An arginine on a helix of the target, a Bet v I/Major latex protein domain-containing protein from Pentapetalae, sits between the two contact helices of an 88-residue minibinder, whose aromatic tail reaches toward the target's strands.

Target sequence: MEQDSSSERWEGKVSAKLKSTTAEQAWPLVKDFFNLHKRFPTLATCYGIHGTNGEPGCIRYCAGSSIRSNGSVSWSKEKLVAVDDVDRILKYVIVDCNIGFNSYESSIRVLKDDGLEGCLMEWSFAVDPVEGLVFEDLVQKYHLGLQRMAEKIEDEISVLN

Starting binder: DVERVADGLLAAVVKGDQEANRYFREQFERGDDELLLRALREALRRARRSSAYSRAARRRYRSQLEYFEFFVQLRLRGLPAAAYFFLF

In silico complex, binder last:
Amino acid sequence: MEQDSSSERWEGKVSAKLKSTTAEQAWPLVKDFFNLHKRFPTLATCYGIHGTNGEPGCIRYCAGSSIRSNGSVSWSKEKLVAVDDVDRILKYVIVDCNIGFNSYESSIRVLKDDGLEGCLMEWSFAVDPVEGLVFEDLVQKYHLGLQRMAEKIEDEISVLN
Amino acid sequence: DVERVADGLLAAVVKGDQEANRYFREQFERGDDELLLRALREALRRARRSSAYSRAARRRYRSQLEYFEFFVQLRLRGLPAAAYFFLF
């Protein structure tokens, strides 16, 4: 366990392989910013609260299903800050939330696989240390979440074929 | 007991995400984390070994059950899992 300074940021990166979905097929679903809940089913709510879907500057509201006994929900408001359709990278930040994330930045990118039969999704984040969490648990949460997102995207594409 | 909850978890996961989340929430709110963790592990074993499901279906069921297991493990360790329910 490495411990640097008190100003240390948490930075994590996870990946998931889509075996039979090309980057060209996956990217439109990944950049469908206001519809994240369709690819991330533990997210109970997602809708746009500012701007146009997929355009830098737009903001989405996201909320999970509460698993607390008192019915409270975790939520975030997330701003799309950059979209690169050539390299298939999008970047977003949290502008408001109740989950204790400060200075949160994230990107997701879709990389071509050799042979053009599949693709690799990468999801990275940077955030100030989060009270009540352990860094490795947050990385594992992102890993499990990305695996589920990749599976949902691949299922959606396979139905279209 | 463990077997009944494992049956319920697997049945709910097979029905779809909404039913799976609903059933898991009910069990999680009962507060018996050790029972729920054992039931999740049993459901995972059945999902991996069942010939009733395709390979793709087994992968999906396993992924969702592992996600639920993660939240139970967080609560067993005393971490406030509800604040970190969804991913960004």
């Amino acid at each position: 366990m490495e411990q640097d300074s008190s100003s240390e940021r948490w930075e994590g990166k996870v990946s998931a392989k889509l075996k039979s979905t090309t980057a060209e097929q996956a990217w439109p679903l990944v950049k469908d910013f206001f519809n994240l809940h369709k690819r991330f089913p533990t997210l109970a709510t997602c809708y746009g609260i500012h701007g146009t879907n997929g355009e830098p500057g737009c903001i989405r509201y996201c909320a999970g299903s509460s698993i607390r006994s008192n019915g409270s929900v975790s939520w975030s408001k997330e701003k799309l800050v950059a979209v690169d359709d050539v390299d298939r990278i999008l970047k977003y930040v949290i502008v408001d939330c109740n989950i204790g994330f400060n200075s949160y930045e994230s990107s997701i990118r879709v990389l071509k696989d050799d042979g053009l039969e599949g693709c690799l999704m990468e999801w990275s984040f940077a955030v100030d240390p989060v009270e009540g969490l352990v860094f490795e648990d947050l990385v594992q949460k992102y890993h499990l979440g990305l695996q589920r997102m990749a599976e949902k995207i691949e299922d959606e594409i396979s139905v279209l074929n | 007991d463990v077997e009944r909850v494992a049956d319920g978890l697997l049945a709910a996961v097979v029905k779809g995400d909404q039913e799976a989340n609903r059933y898991f929430r009910e069990q999680f709110e009962r507060g018996d984390d050790e029972l729920l963790l054992r039931a999740l592990r049993e459901a995972l074993r059945r999902a991996r070994r069942s010939s009733a499901y395709s390979r793709a279906a087994r992968r999906r069921y396993r992924s969702q059950l592992e996600y639920f297991e993660f939240f139970v493990q967080l609560r067993l360790r005393g971490l406030p899992a509800a604040a970190y329910f969804f991913l960004f």

Every structure and binding effect here comes from computation, not measurement. Each step tests one binder mutation against the incumbent, the best design so far. Residues belong to the binder unless marked as the target's.

## Step 1: Q64R

Q64, on helix 4, rests against target R148. Which way does predicted affinity move with Q64R?

Result: Downward. No reliable pose emerges; repulsion between the two arginines may contribute.

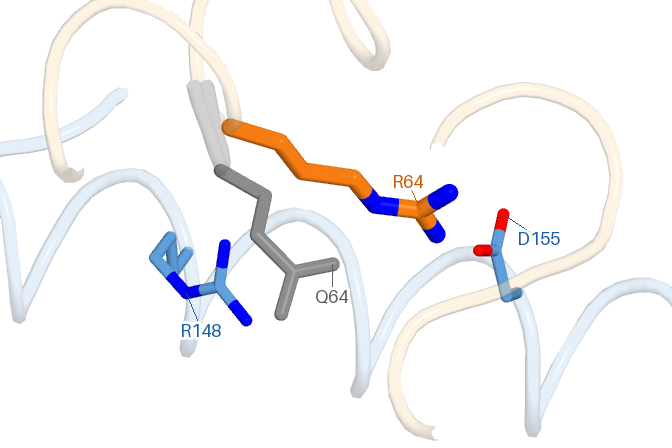
Q64R near target R148 and D155, with the old side chain gray, the new one orange and target residues blue. These views use one predicted model apiece and draw its polar contacts as dashes; the text counts only contacts that most of the models share.

## Step 2: Y67K

Y67, on helix 4, lies against target T42, L144 and R148. Is Y67K favourable for binding?

Result: No, it is predicted to be unfavourable. The binder cannot be placed confidently. Lysine probably covers this patch less well than a ring, and brings positive charge toward target R148.

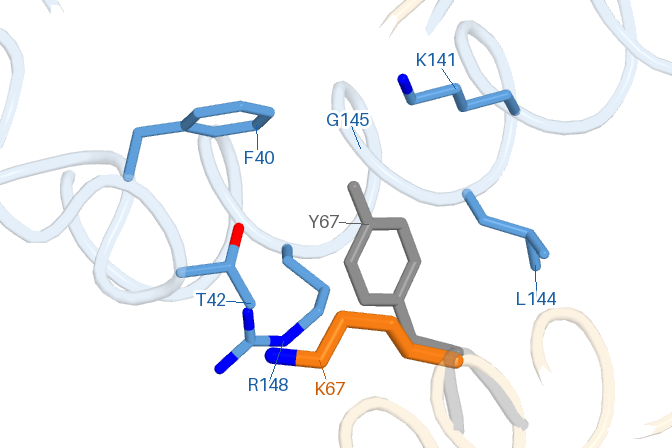
Y67K overlaid on the earlier pose, near target T42, L144 and R148.

## Step 3: R77Y

R77, on helix 4, forms a salt bridge with target D137. Is R77Y neutral for binding?

Result: No, it is predicted to be highly detrimental. The pose becomes uncertain, plausibly because tyrosine cannot replace the charge pairing.

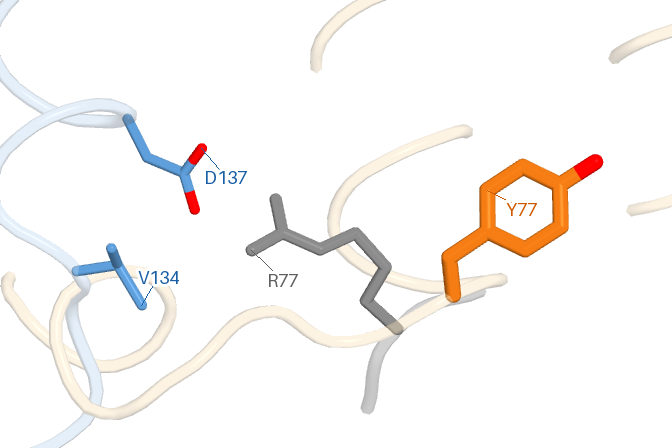
R77Y overlaid on the earlier pose, near target V134 and D137.

## Step 4: Y67N

Y67 still contacts target T42, L144 and R148. Where does Y67N take predicted affinity?

Result: Sharply downward, with no dependable pose. Asparagine is uncharged, so the loss of the broad ring is the likelier explanation common to both replacements.

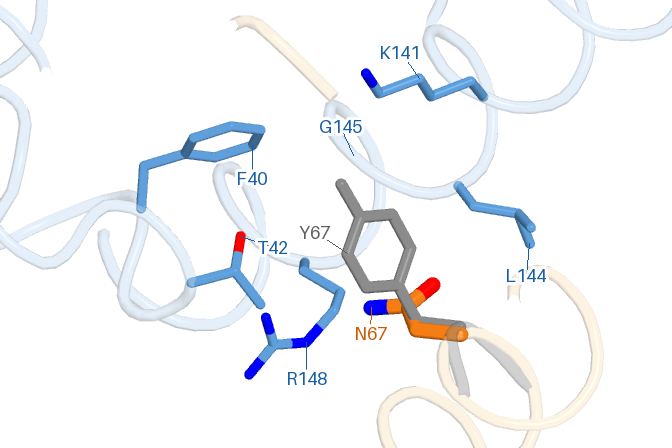
Y67N overlaid on the earlier pose, near target T42, L144 and R148.

## Step 5: R25Q

R25, on helix 2, has no lasting contact with the target. Could R25Q be a favourable change?

Result: Yes, predicted binding improves, and R25Q joins the incumbent. Q25 touches target S66 and hydrogen-bonds to its backbone. N21 bonds to the backbone of target P41 and L79 meets target V134, while Y84 leaves target L133. A shorter, neutral amide may fit this target loop better.

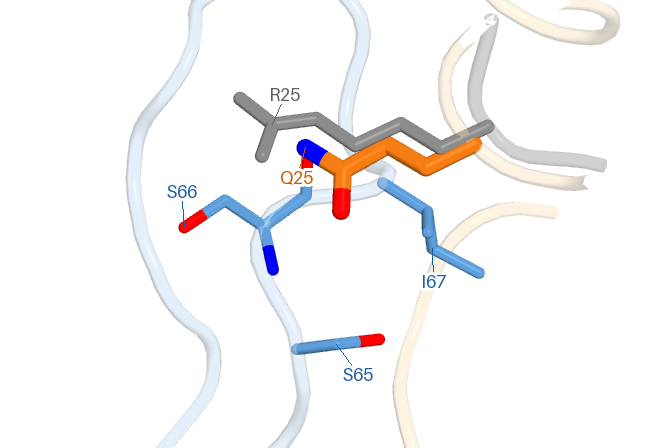
R25Q beside target S65, S66 and I67.

## Step 6: F70M

F70, on helix 4, covers target D137, Q140, K141 and L144. Is F70M a neutral change?

Result: No, modelled binding weakens. M70 keeps only target K141 and L144, and L79 leaves target V134, although Q64 gains a hydrogen bond to target R148. The phenyl ring seems better shaped for this helix face.

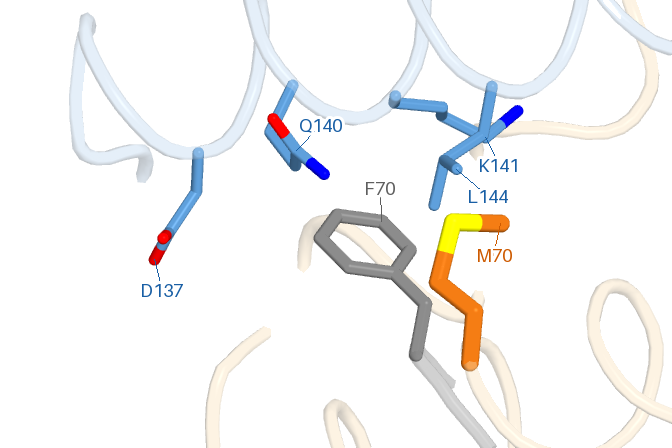
F70M against target D137, Q140, K141 and L144.

## Step 7: F88L

F88 ends the tail, touching target E78, Y92, Y104 and W123, with its backbone bonded to target Y104 and Y142. How does predicted affinity move with F88L?

Result: It stays about level, so F88 remains. L88 settles against target L36, F40, W123 and M149, while Q25 and R59 lose some packing. This greasy pocket apparently accommodates either hydrophobic side chain.

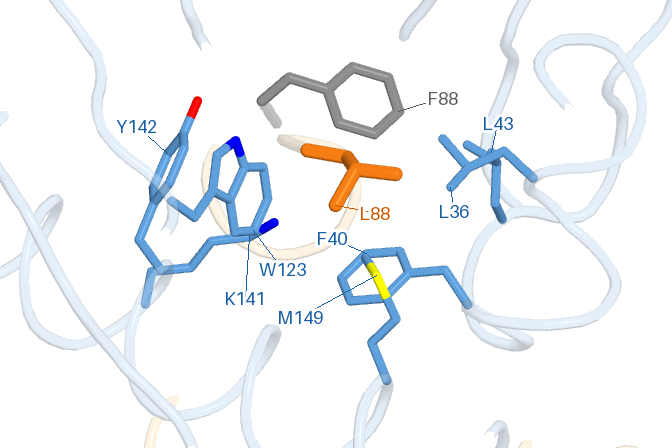
F88L among target L36, F40, W123 and M149.

## Step 8: F71M

F71, on helix 4, leans on target K141. Does F71M favour binding?

Result: No, the prediction is unfavourable, and no trustworthy pose appears. A rigid ring may support this part of the interface better than flexible methionine.

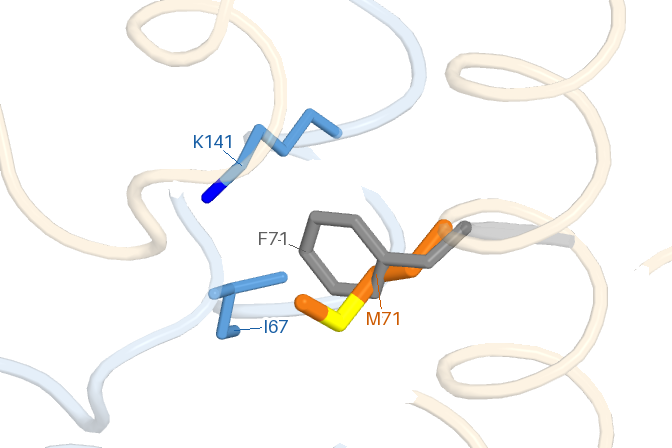
F71M near target I67 and K141.

## Step 9: Q64R

Q64 still touches target R148, now in a binder carrying R25Q. Is Q64R neutral here?

Result: Yes, roughly neutral in the prediction, and it is not kept. R64 lies against target R148 despite their like charges. Y84 gains contacts with target L133, V134 and D137, perhaps offsetting the repulsion, while Q25 loses packing with target S66. A mutation's effect can depend on its background.

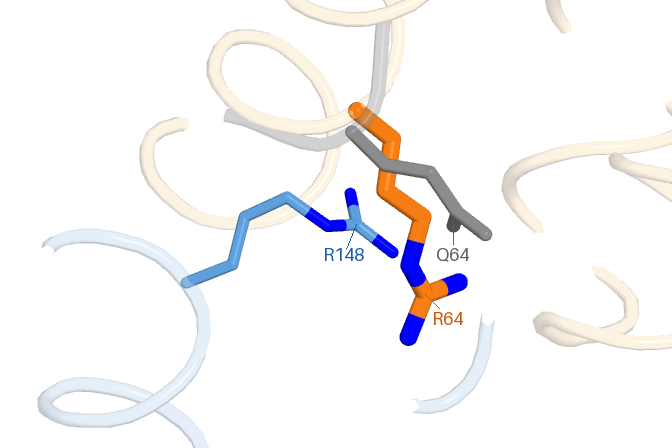
Q64R beside target R148.

## Step 10: A82E

A82, in the tail loop, has no persistent target contact in the incumbent. Which way does A82E move predicted affinity?

Result: Strongly upward, and the incumbent now carries R25Q and A82E. E82 has no stable contact either, but the pose shifts. Y84 gains target L133 and D137 and a hydrogen bond to the backbone of target V134. N21, Q25 and Y67 lose contacts with target P41, S66 and L144, respectively. The benefit may be indirect; E82's own contacts do not explain it.

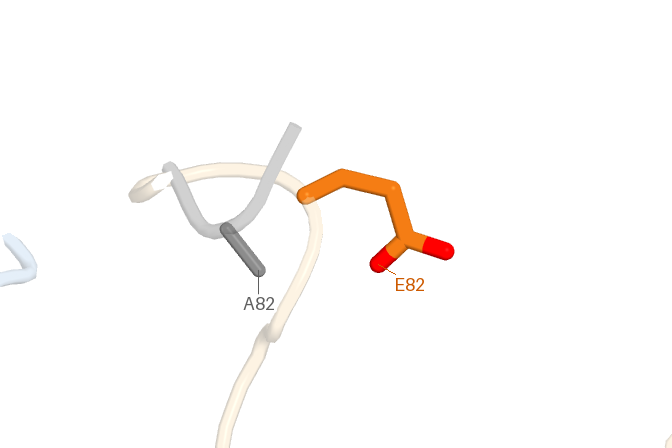
A82E, with no target residue close enough to draw.

## Step 11: L79R

L79, in the loop after helix 4, only grazes target D137. Is L79R favourable?

Result: No, predicted binding declines. R79 touches target V134 and forms a salt bridge with target D137, so its contacts leave the decline unexplained. An added charge pair is no guarantee of improvement.

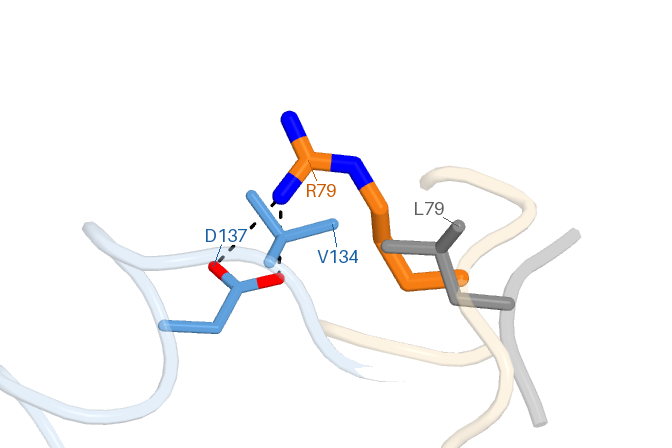
L79R near target V134 and D137.

## Step 12: F85L

F85, in the tail, sits against target I67. Is binding indifferent to F85L?

Result: No, the computed effect is detrimental. L85 keeps target I67 and bonds through its backbone to target S74, and N21, Q25 and E82 gain contacts. However, L87 loses target A63 and S74, and D17 loses its salt bridge to target R148. The larger ring may help seat the neighbouring tail.

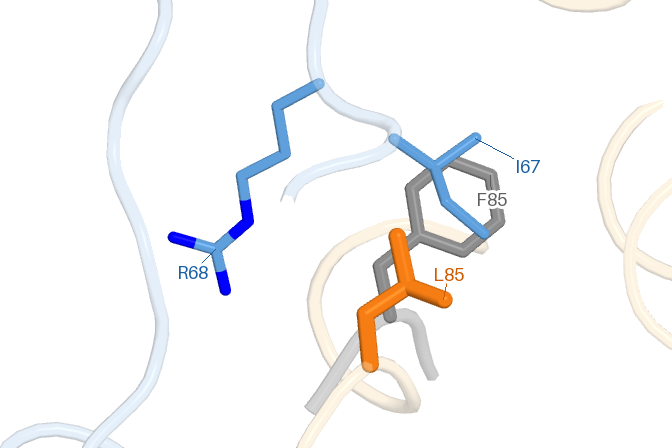
F85L near target I67 and R68.

## Step 13: P80H

P80, in the loop leading to the tail, just brushes target G132. Where does predicted affinity go with P80H?

Result: Steeply downward. H80 finds no lasting partner and the pose moves. N21 and Y67 gain contacts, but F24 and F85 leave target I67, and F86 leaves target L133. Proline's constrained backbone probably helps aim the tail.

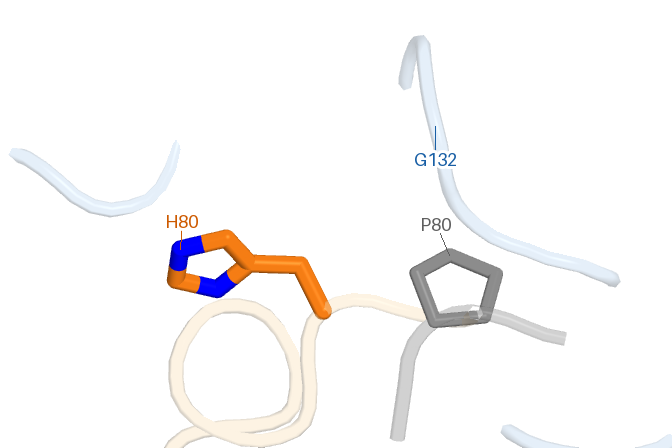
P80H near target G132.

## Step 14: Q64L

Q64 continues to rest on target R148. Would Q64L help binding?

Result: No, it is predicted to be very unfavourable. L64 still touches target R148, but the pose shifts. Y67 regains target L144, while F24, R59 and R60 lose packing with target I67, E151 and D155, respectively. Glutamine may suit this charged neighbour by being polar without being positive.

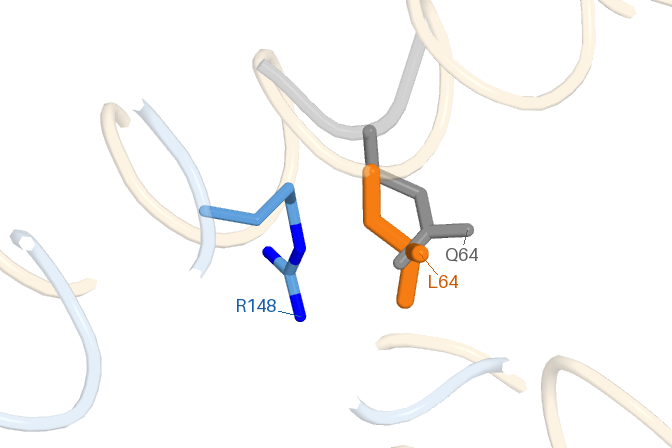
Q64L beside target R148.

## Step 15: Y84D

Y84, in the tail, touches target L133 and D137 and hydrogen-bonds to the backbone of target V134; its own backbone bonds to target K141. Is Y84D neutral?

Result: No, modelled binding suffers greatly. In a shifted pose, D84 touches target S66 instead. L79 gains target V134, but F85 loses target I67 and F86 loses target I99 and F101. A short acid probably cannot reproduce tyrosine's reach and packing, and may be repelled by target D137.

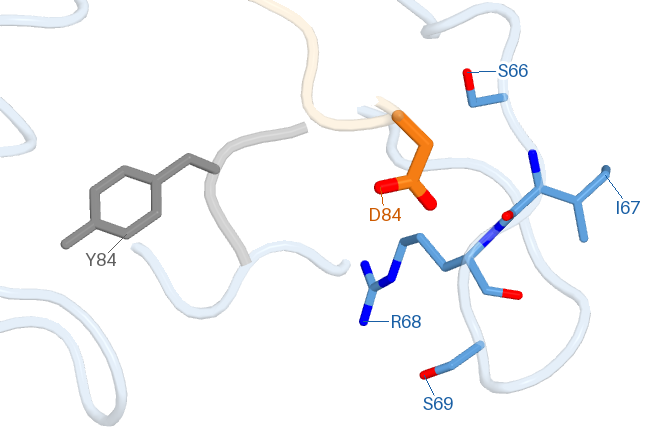
Y84D near target S66, I67, R68 and S69, with the old binder overlaid on the new pose.

## Step 16: L87I

L87, in the tail, contacts target L43, C62, A63 and W75, and its backbone bonds to target G64 and S74. How does predicted affinity respond to L87I?

Result: It falls. I87 keeps target L43, C62 and A63 but loses target W75 and both hydrogen bonds. F24 and F85 leave target I67, though Y67, L79 and E82 gain contacts. Branching nearer the backbone may hinder the tail's fit along the strand.

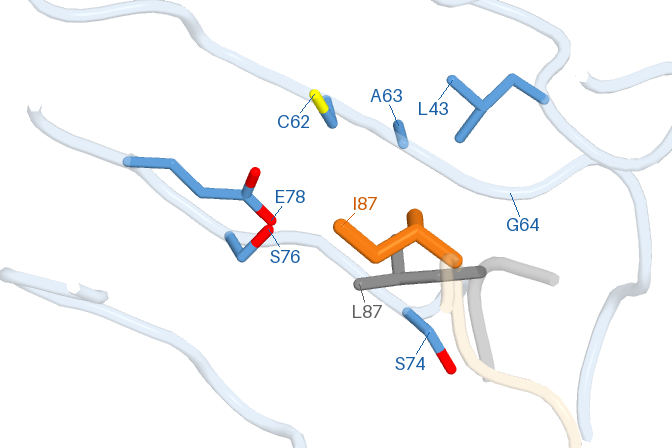
L87I near target L43, C62, A63, G64 and S74.

## Step 17: F70Y

F70 still spans target D137, Q140, K141 and L144. Is F70Y a favourable change?

Result: No, it is strongly unfavourable in the prediction. Y70 trades packing against target D137 for a hydrogen bond to that residue's backbone and keeps the other partners, while F86 loses target L133. These changes hardly explain so large a drop, but with F70M they suggest a site particular about shape.

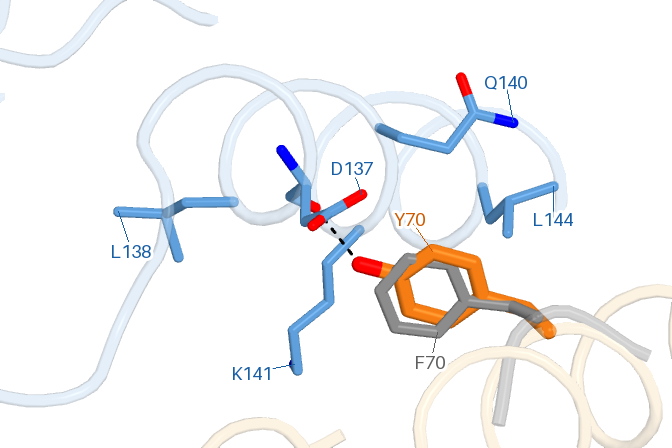
F70Y against target D137, L138, Q140, K141 and L144.

## Step 18: L74F

L74, on helix 4, lies against target D137. Is L74F neutral for binding?

Result: No, it is predicted to be severely detrimental. No convincing pose remains, possibly because the larger ring crowds the two helices.

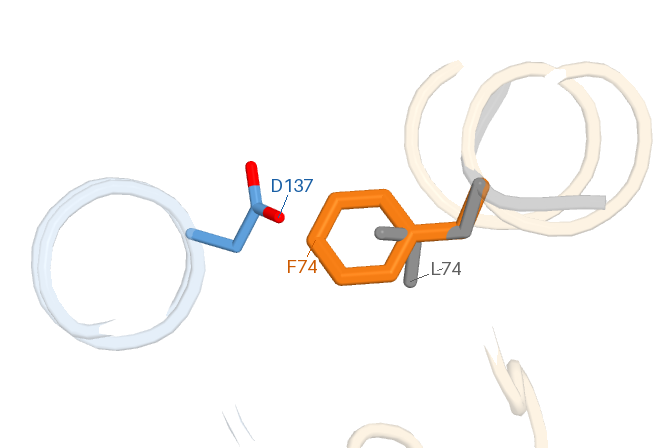
L74F overlaid on the earlier pose, near target D137.

## What this target wants

The best design, from step 10, carries R25Q and A82E. Its interface is confidently modelled, and its predicted binding is far better than the starting binder's.

Final binder: DVERVADGLLAAVVKGDQEANRYFQEQFERGDDELLLRALREALRRARRSSAYSRAARRRYRSQLEYFEFFVQLRLRGLPAEAYFFLF

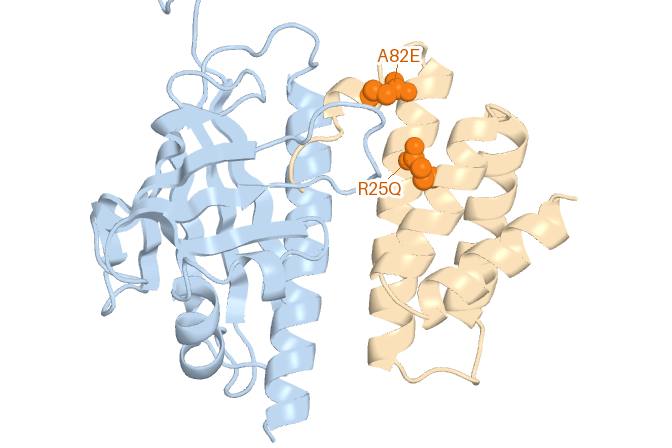
The final complex, with the target pale blue, the binder pale orange and the changed side chains as orange spheres.

Along the target's helix, the predictions favor rings at Y67 and F71, phenylalanine specifically at 70, a modestly sized L74 and a neutral, polar Q64. Charge pairs flank them: R77 with target D137 and, untested by mutation, D17 with target R148 and K152, R59 with target E151 and E154, and R60 with target D155. Beside the target loop around I67, glutamine is preferred to arginine at 25.

In the tail, the predictions favor P80 and E82, apparently for positioning, followed by aromatic Y84 and F85 and leucine at 87. The untested F86 fills a hydrophobic patch of target I99, F101, L133 and L138, and position 88 accepts phenylalanine or leucine near target W123.

They argue against replacing the rings at 67, 70, 71, 84 and 85 with the non-aromatic side chains tried, enlarging 70 or 74, removing the charge at 77 or the proline at 80, and placing leucine at 64, arginine at 79 or isoleucine at 87.